Reshaping a Minibinder Against the Nucleotidase CysQ

The surface covered by the binder was a mostly helical face of CysQ, a 3'(2'),5'-bisphosphate nucleotidase from Hyphomicrobiales. Small, largely nonpolar side chains formed its middle, while aromatic and charged residues, several on loops, lay around them. All structures and outcomes described here were computed, and none was measured in an experiment.

Target sequence: MQVRPQPKTGLTVIASRSHMSDETRDLIAGLPVERLVSAGSSLKFCRLAAGDADLYPRLGRTMEWDTAAGDAVLRAAGGSVETLDGAPLAYGKRNQSHDSDFANPYFIAAGDPKILPRIR

Starting binder, 67 residues: NLKKGLEYGNQKAKESMKEYKPEEYREMLKDFIEKNKELVEFLKAKGFEKAEKDLKKSFKEVFGEDI

The predicted pose of the binder on its target:
């Protein structure tokens, strides 16, 4: 189980099955996106881990139990999950100033972690 | 380390879901089980046997239920 290197052509981006938010469009607007695909819930992480896609931006609220298993699978495959400001997605979060316990900030998951600096 | 990451995440999920009313917890756990079954099926279909076994084992150790 292994992520793929970032492609020389364009990125395959995974998003929700429904309409992509304006914030998500703005986030990826500067990247060479070749394909936009959808998948259910935690399977987005697994698609990255299998080398089937490159990037999963999540600009919407999730809870730690929504992401923990997929995040673990992706990291084991060589991928990475970061908050928008570049910190690793953390677990066990309590007493947060801006959201409830165990709520995730927005994040970006990548197959090849070298993609992440290109977004910032 | 996949096994450690799964155990940590599952334990935190269990702790957080137990803060809800019993009927809410039951529905959250049902949904959580379904999500983990989808992960198991994907890992099995891709031939990721070690990852599949680690996911199943972690879930059983934390929640006491098979997936």
């Amino acid at each position: 189980m292994q992520v793929r290197p970032q492609p020389k052509t364009g990125l395959t981006v995974i998003a929700s099955r429904s309409h992509m938010s304006d914030e998500t469009r703005d986030l990826i607007a500067g990247l060479p996106v070749e394909r936009l695909v959808s998948a259910g819930s935690s399977l987005k992480f697994c698609r990255l881990a299998a080398g089937d896609a490159d990037l999963y931006p999540r600009l919407g609220r999730t809870m730690e139990w929504d992401t923990a298993a997929g995040d673990a699978v992706l990291r084991a495959a060589g991928g990475s999950v970061e908050t928008l400001d570049g910190a690793p997605l953390a677990y066990g979060k309590r007493n947060q100033s801006h959201d409830s316990d165990f709520a995730n900030p927005y994040f970006i998951a990548a197959g090849d972690p070298k993609i992440l600096p290109r977004i910032r | 380390n996949l096994k450690k990451g799964l155990e940590y995440g599952n334990q935190k999920a269990k702790e957080s879901m137990k803060e809800y009313k019993p009927e809410e917890y039951r529905e959250m756990l049902k949904d959580f089980i379904e999500k983990n079954k989808e992960l198991v099926e994907f890992l099995k279909a891709k031939g990721f046997e070690k990852a599949e076994k680690d996911l199943k084992k972690s879930f059983k150790e934390v929640f006491g239920e098979d997936i």

The binder laid two helices across this face. The first ran from the target's Ala72, Val73 and Ala76 toward its Tyr91 and Phe102, and the second from the target's Trp65 past Cys46 to Asp52. Each variant was made from, and compared with, the best design so far, called the incumbent. Replacements always refer to binder residues.

The first variant combined Leu39 to Ile with Glu49 to Lys, and predicted binding was much stronger. In the second helix, Leu39 had rested against the target's Ser42 and Ala69. Isoleucine kept both and also reached Cys46, suggesting that its branched shape fitted this patch more closely. Position 49, in the third helix, had no lasting target contact before or after, although reversing a charge can act at a distance, so the credit could not be divided. This variant became the incumbent.

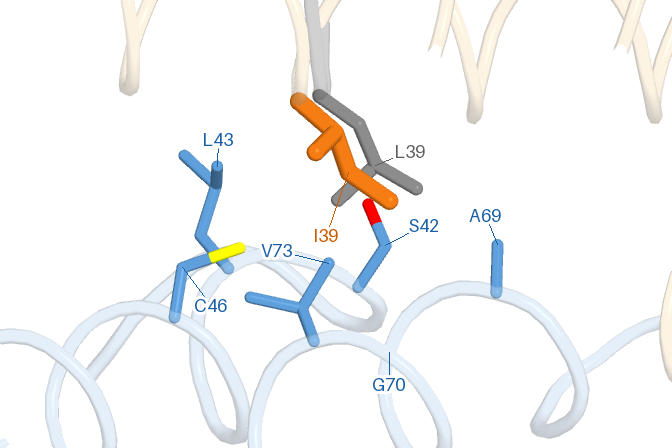
Leu39 to Ile among target residues including Ser42, Cys46 and Ala69, with the old side chain in gray, the new one in orange and the target's residues in blue. These views use one predicted model apiece and draw its polar contacts as dashes; the description keeps to bonds found in a majority of the models.

Leu6 to Tyr together with Phe48 to Met gave a large predicted loss. Tyrosine in the first helix added the target's Val73 to an existing contact with Ala72, while methionine in the loop kept the target's Met1 but let go of Ala50. A bulky ring with a hydroxyl may have suited the small nonpolar residues poorly, but neither replacement was tested alone.

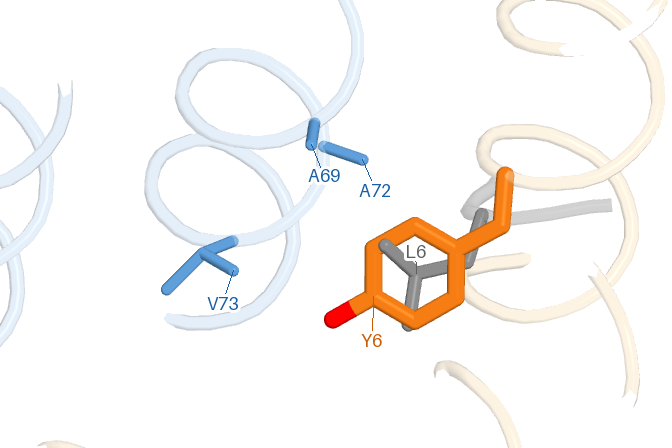
Leu6 to Tyr beside the target's Ala69, Ala72 and Val73.

With Gly5 to Phe and Lys12 to Arg, both in the first helix, predicted binding was far weaker. Glycine had only grazed the target's Ala72, whereas phenylalanine lay against Ala72, Arg75 and Ala76. Arginine touched the target's Tyr91 just as lysine had. The added contacts did not explain the loss, though a ring placed where there had been no side chain could have hindered the helix's close approach.

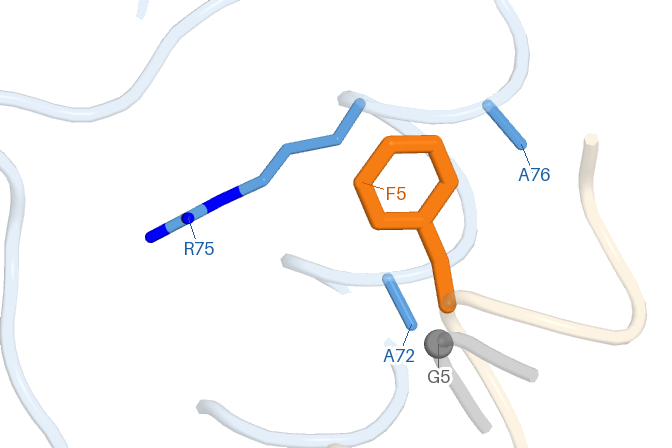
Gly5 to Phe with the target's Ala72, Arg75 and Ala76.

The single replacement Met28 to Arg caused a large predicted loss. Both side chains reached from the second helix to the target's Trp65, so the difference probably lay in their chemistry. Methionine offers an indole ring a flexible, nonpolar partner, whereas arginine carries a charge that is costly to shield from water.

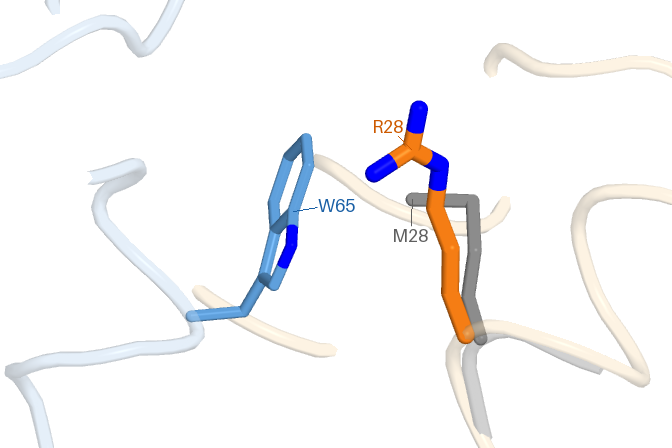
Met28 to Arg next to the target's Trp65.

Next came Leu2 to Val and Ala51 to Val, for which predicted binding fell sharply. At the start of the first helix, the shorter valine kept the target's Ala76 but no longer reached Val73. Position 51, in the third helix, touched the target's Met1 either way. Elsewhere, the binder's Leu6 and Tyr8 lost contacts, and its Asp31 came near the like charge of the target's Asp66. Shorter reach and valine's low helix propensity were both plausible causes.

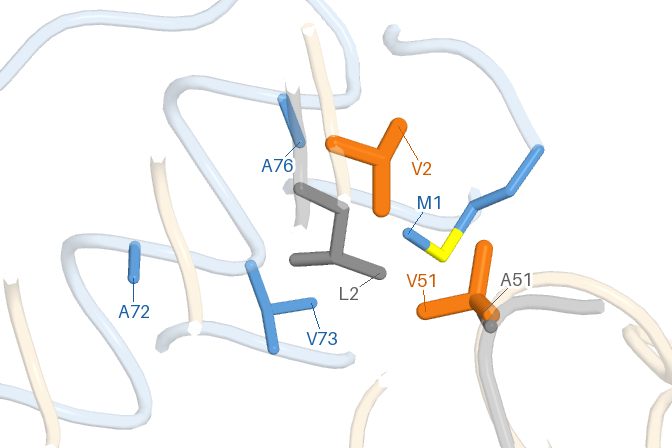
Leu2 to Val and Ala51 to Val, with the target's Met1, Ala72, Val73 and Ala76.

Ser16 to Ala, made alone, brought a predicted gain. This first-helix position lay against the target's Trp65 and Phe102 before and after, so no new contact accounted for the result. Alanine favors helices more than serine does and places no hydroxyl beside the aromatic rings, either of which may have helped. The replacement was carried forward.

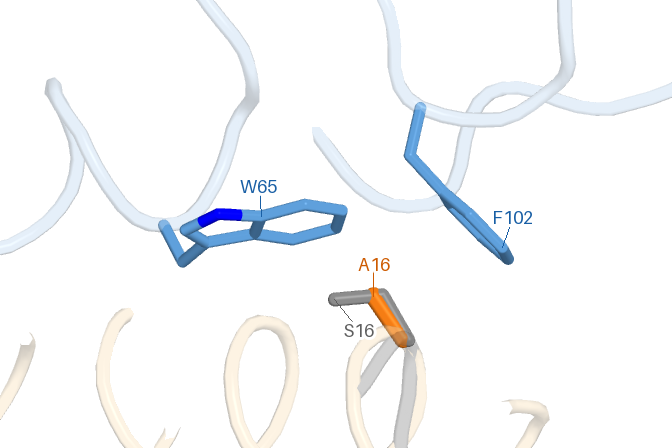
Ser16 to Ala near the target's Trp65 and Phe102.

When Gly9 to Asn was paired with Lys46 to Arg, predicted binding was stronger. Glycine in the first helix had scarcely met the target's Ala68. Asparagine made a hydrogen bond to that residue's backbone and nestled against both Ala68 and Tyr91. In the second helix, arginine preserved the salt bridge to the target's Asp52. Neighboring contacts shifted too, with the binder's Ala16 leaving Trp65 for the target's Gly92 and Arg94. The new hydrogen bond was an appealing explanation, but its effect was not isolated. Both replacements entered the incumbent.

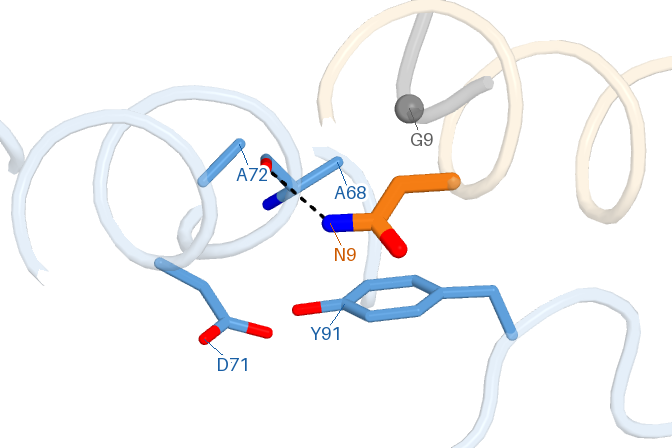
Gly9 to Asn with the target's Ala68, Asp71, Ala72 and Tyr91.

Phe48 to Asp left predicted binding essentially unchanged. The loop phenylalanine had covered the target's Met1 and Ala50. Aspartate gave up Ala50 but stayed against Met1 and formed a hydrogen bond to its backbone, while the binder's Phe42 also reached Met1. These contacts may have offset the missing ring. The incumbent was retained.

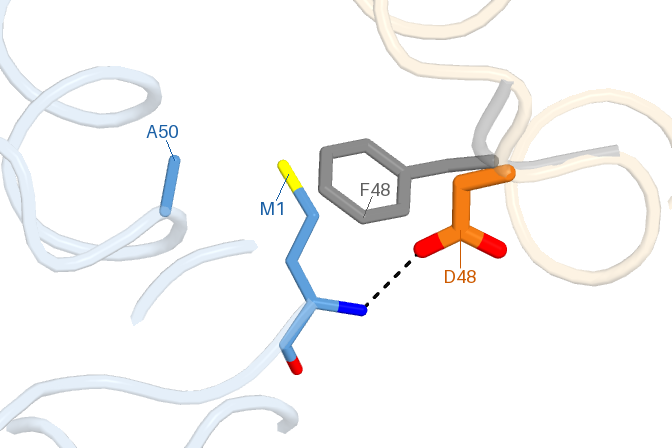
Phe48 to Asp beside the target's Met1 and Ala50.

Two second-helix replacements, Leu43 to Phe and Arg46 to Phe, produced neither a predicted gain nor a loss. Phe43 added the target's Val73 to its contact with Met1. Phe46 abandoned the salt bridge to Asp52 and found no stable partner, and the binder's Phe42 and Phe48 both came away from the target's Ala50. Either the salt bridge was worth little or the extra nonpolar contact compensated for it. Neither replacement was kept.

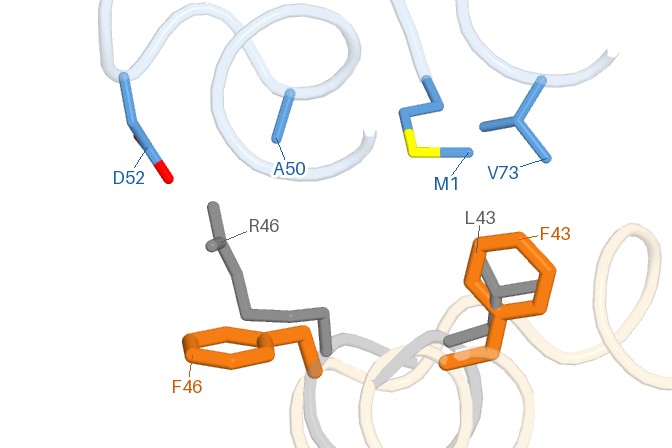
Leu43 to Phe and Arg46 to Phe, with the target's Met1, Ala50, Asp52 and Val73.

For Ala16 to Ser with Phe32 to Leu, predicted binding stayed about level, and the incumbent stood. Serine kept the target's Phe102 and traded Gly92 and Arg94 for Trp65. In the second helix, Phe32 had leaned on the target's Glu64 and Trp65, whereas leucine only brushed Trp65. The binder's Ala13 and Met17 moved onto that tryptophan, and its Glu19 formed a salt bridge with Arg94, while its Tyr20 lost a hydrogen bond to the target's Asp101. Alanine's earlier advantage thus seemed to depend on its surroundings.

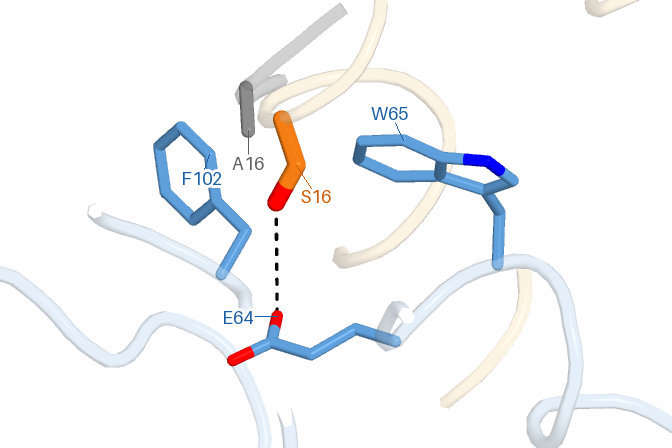
Ala16 to Ser near the target's Glu64, Trp65 and Phe102, with the old binder laid onto the new pose.

Predicted binding was weaker after Lys12 to Leu and Asp31 to Phe. Leucine maintained the contact with the target's Tyr91. In the second helix, Asp31 had touched the target's Trp65, but phenylalanine made only a glancing contact with Asp66. Two charged residues had become nonpolar without gaining a close partner, which may have been the cost.

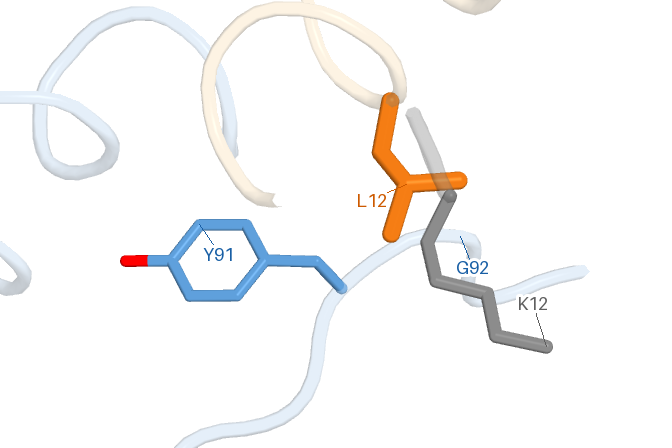
Lys12 to Leu by the target's Tyr91 and Gly92.

Phe32 to Leu on its own made no appreciable difference to predicted binding and was not adopted. Leucine again lost the target's Glu64 and hardly reached Trp65. The binder's Ala13, Ala16 and Met17 took up contact with that tryptophan, at the expense of contacts with the target's Gly92, Arg94 and Phe102. The first helix apparently covered what the smaller side chain had left open.

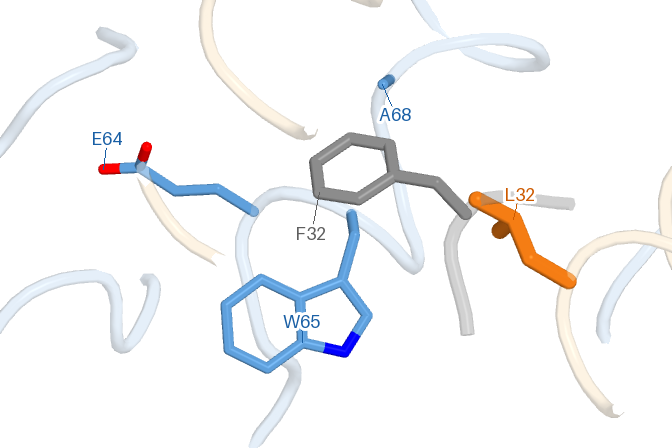
Phe32 to Leu with the target's Glu64, Trp65 and Ala68.

Combining Ala16 to Tyr with Leu43 to Ile led to a large predicted loss. Tyrosine met the target's Trp65 and Phe102 but not Gly92 or Arg94, and isoleucine still touched Met1. The binder's Tyr20 lost its hydrogen bond to the target's Asp101, and its Glu19, though now paired with Arg94, approached that same acidic residue. A large ring may have crowded a site that had accepted alanine and serine, although Ile43 could have contributed.

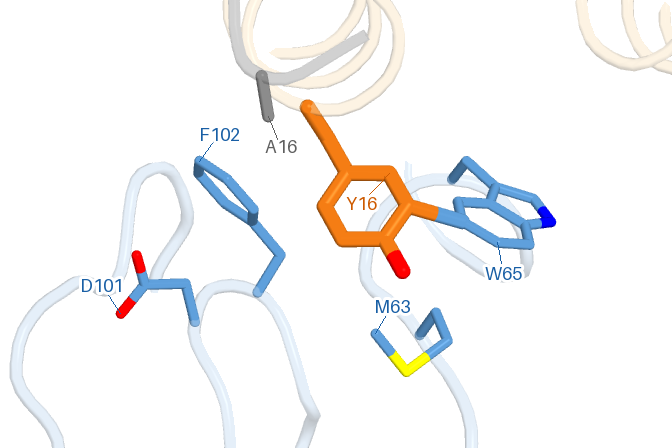
Ala16 to Tyr among the target's Met63, Trp65, Asp101 and Phe102, with the old binder laid onto the new pose.

Phe32 to Met held predicted binding roughly steady, so the incumbent remained. Methionine stayed against the target's Trp65 but lost Glu64. The first helix shifted its contacts toward Trp65 much as it had with leucine, and the binder's Asn9 gained a hydrogen bond to the target's Asp71. Position 32 evidently tolerated several nonpolar shapes.

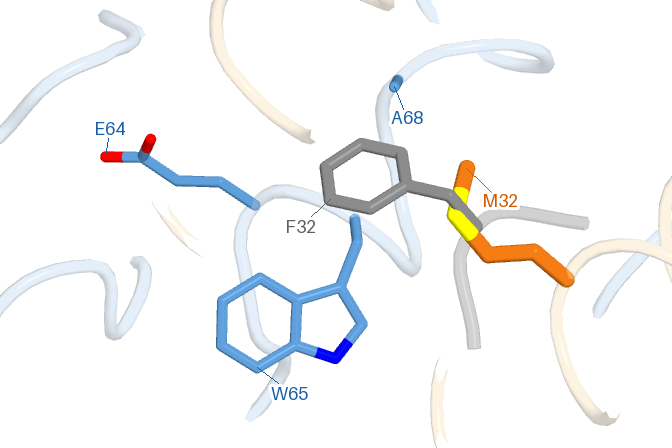
Phe32 to Met with the target's Glu64, Trp65 and Ala68.

Asn10 to Gln with Phe42 to Ile was neutral for predicted binding and was set aside. Asn10, in the first helix, had skimmed the target's Ala68, and glutamine made no persistent contact. In the second helix, Phe42 had spanned the target's Leu43, Cys46, Arg47 and Ala50. Isoleucine kept Leu43 and Cys46 and added Ser42, suggesting that nonpolar cover mattered more here than an aromatic ring.

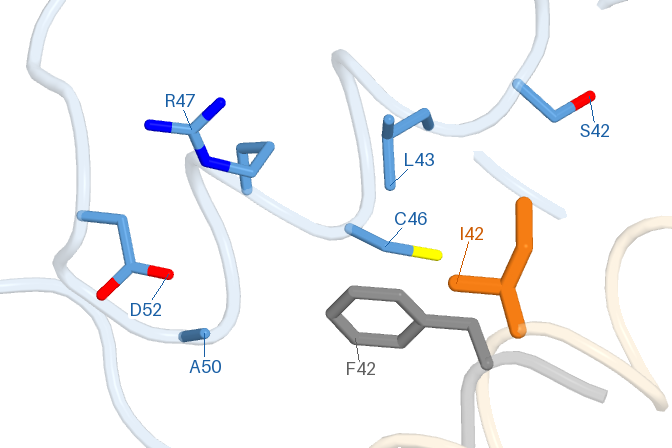
Phe42 to Ile against the target's Ser42, Leu43, Cys46, Arg47, Ala50 and Asp52.

Ala16 to Thr with Leu43 to Pro gave a large predicted loss. Ala16 had touched the target's Gly92, Arg94 and Phe102, and the binder's Leu43 had touched Met1, but the variant could not be placed reliably enough to assign new contacts. Proline interrupts a helix's backbone hydrogen bonds and threonine is also a poor helix former, so damage to either helix was possible.

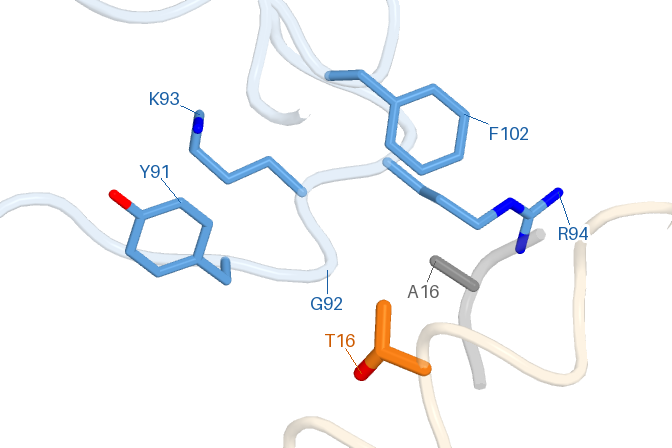
Ala16 to Thr near the target's Tyr91, Gly92, Arg94 and Phe102, with the variant laid onto the earlier design's pose.

The best design overall carried Gly9 to Asn, Ser16 to Ala, Leu39 to Ile, Lys46 to Arg and Glu49 to Lys. Its predicted binding was much stronger than that of the starting binder, and its interface was modelled with confidence.

Final binder: NLKKGLEYNNQKAKEAMKEYKPEEYREMLKDFIEKNKEIVEFLKARGFKKAEKDLKKSFKEVFGEDI

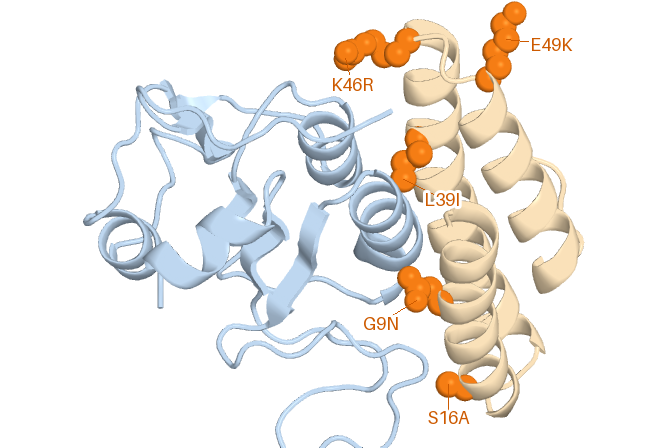
The whole final complex, with the target in pale blue, the binder in pale orange and the side chains that differ from the start as orange spheres.

For this target, the predictions favored nonpolar side chains of well-matched size. Along the first helix, these were Leu2 and Leu6 over the target's Ala69, Ala72, Val73 and Ala76, and a small residue, preferably alanine, at position 16 beside the target's Phe102. Along the second, they were Met28 against the target's Trp65 and Ile39 over its Ser42, Cys46 and Ala69. Binder positions 32 and 42 accepted aliphatic as well as aromatic residues, and position 48 even accepted aspartate.

Around this core, the favored design placed Asn9 at the backbone of the target's Ala68, Tyr20 at Asp101, Lys35 at Asp66 and Arg46 at Asp52, although none of these polar contacts was shown to be essential. The clearest thing to avoid was arginine at position 28. On the evidence of paired replacements, the predictions also disfavored large rings at positions 5, 6 and 16, a shorter side chain at position 2, nonpolar residues at 12 and 31 together, and proline within the second helix.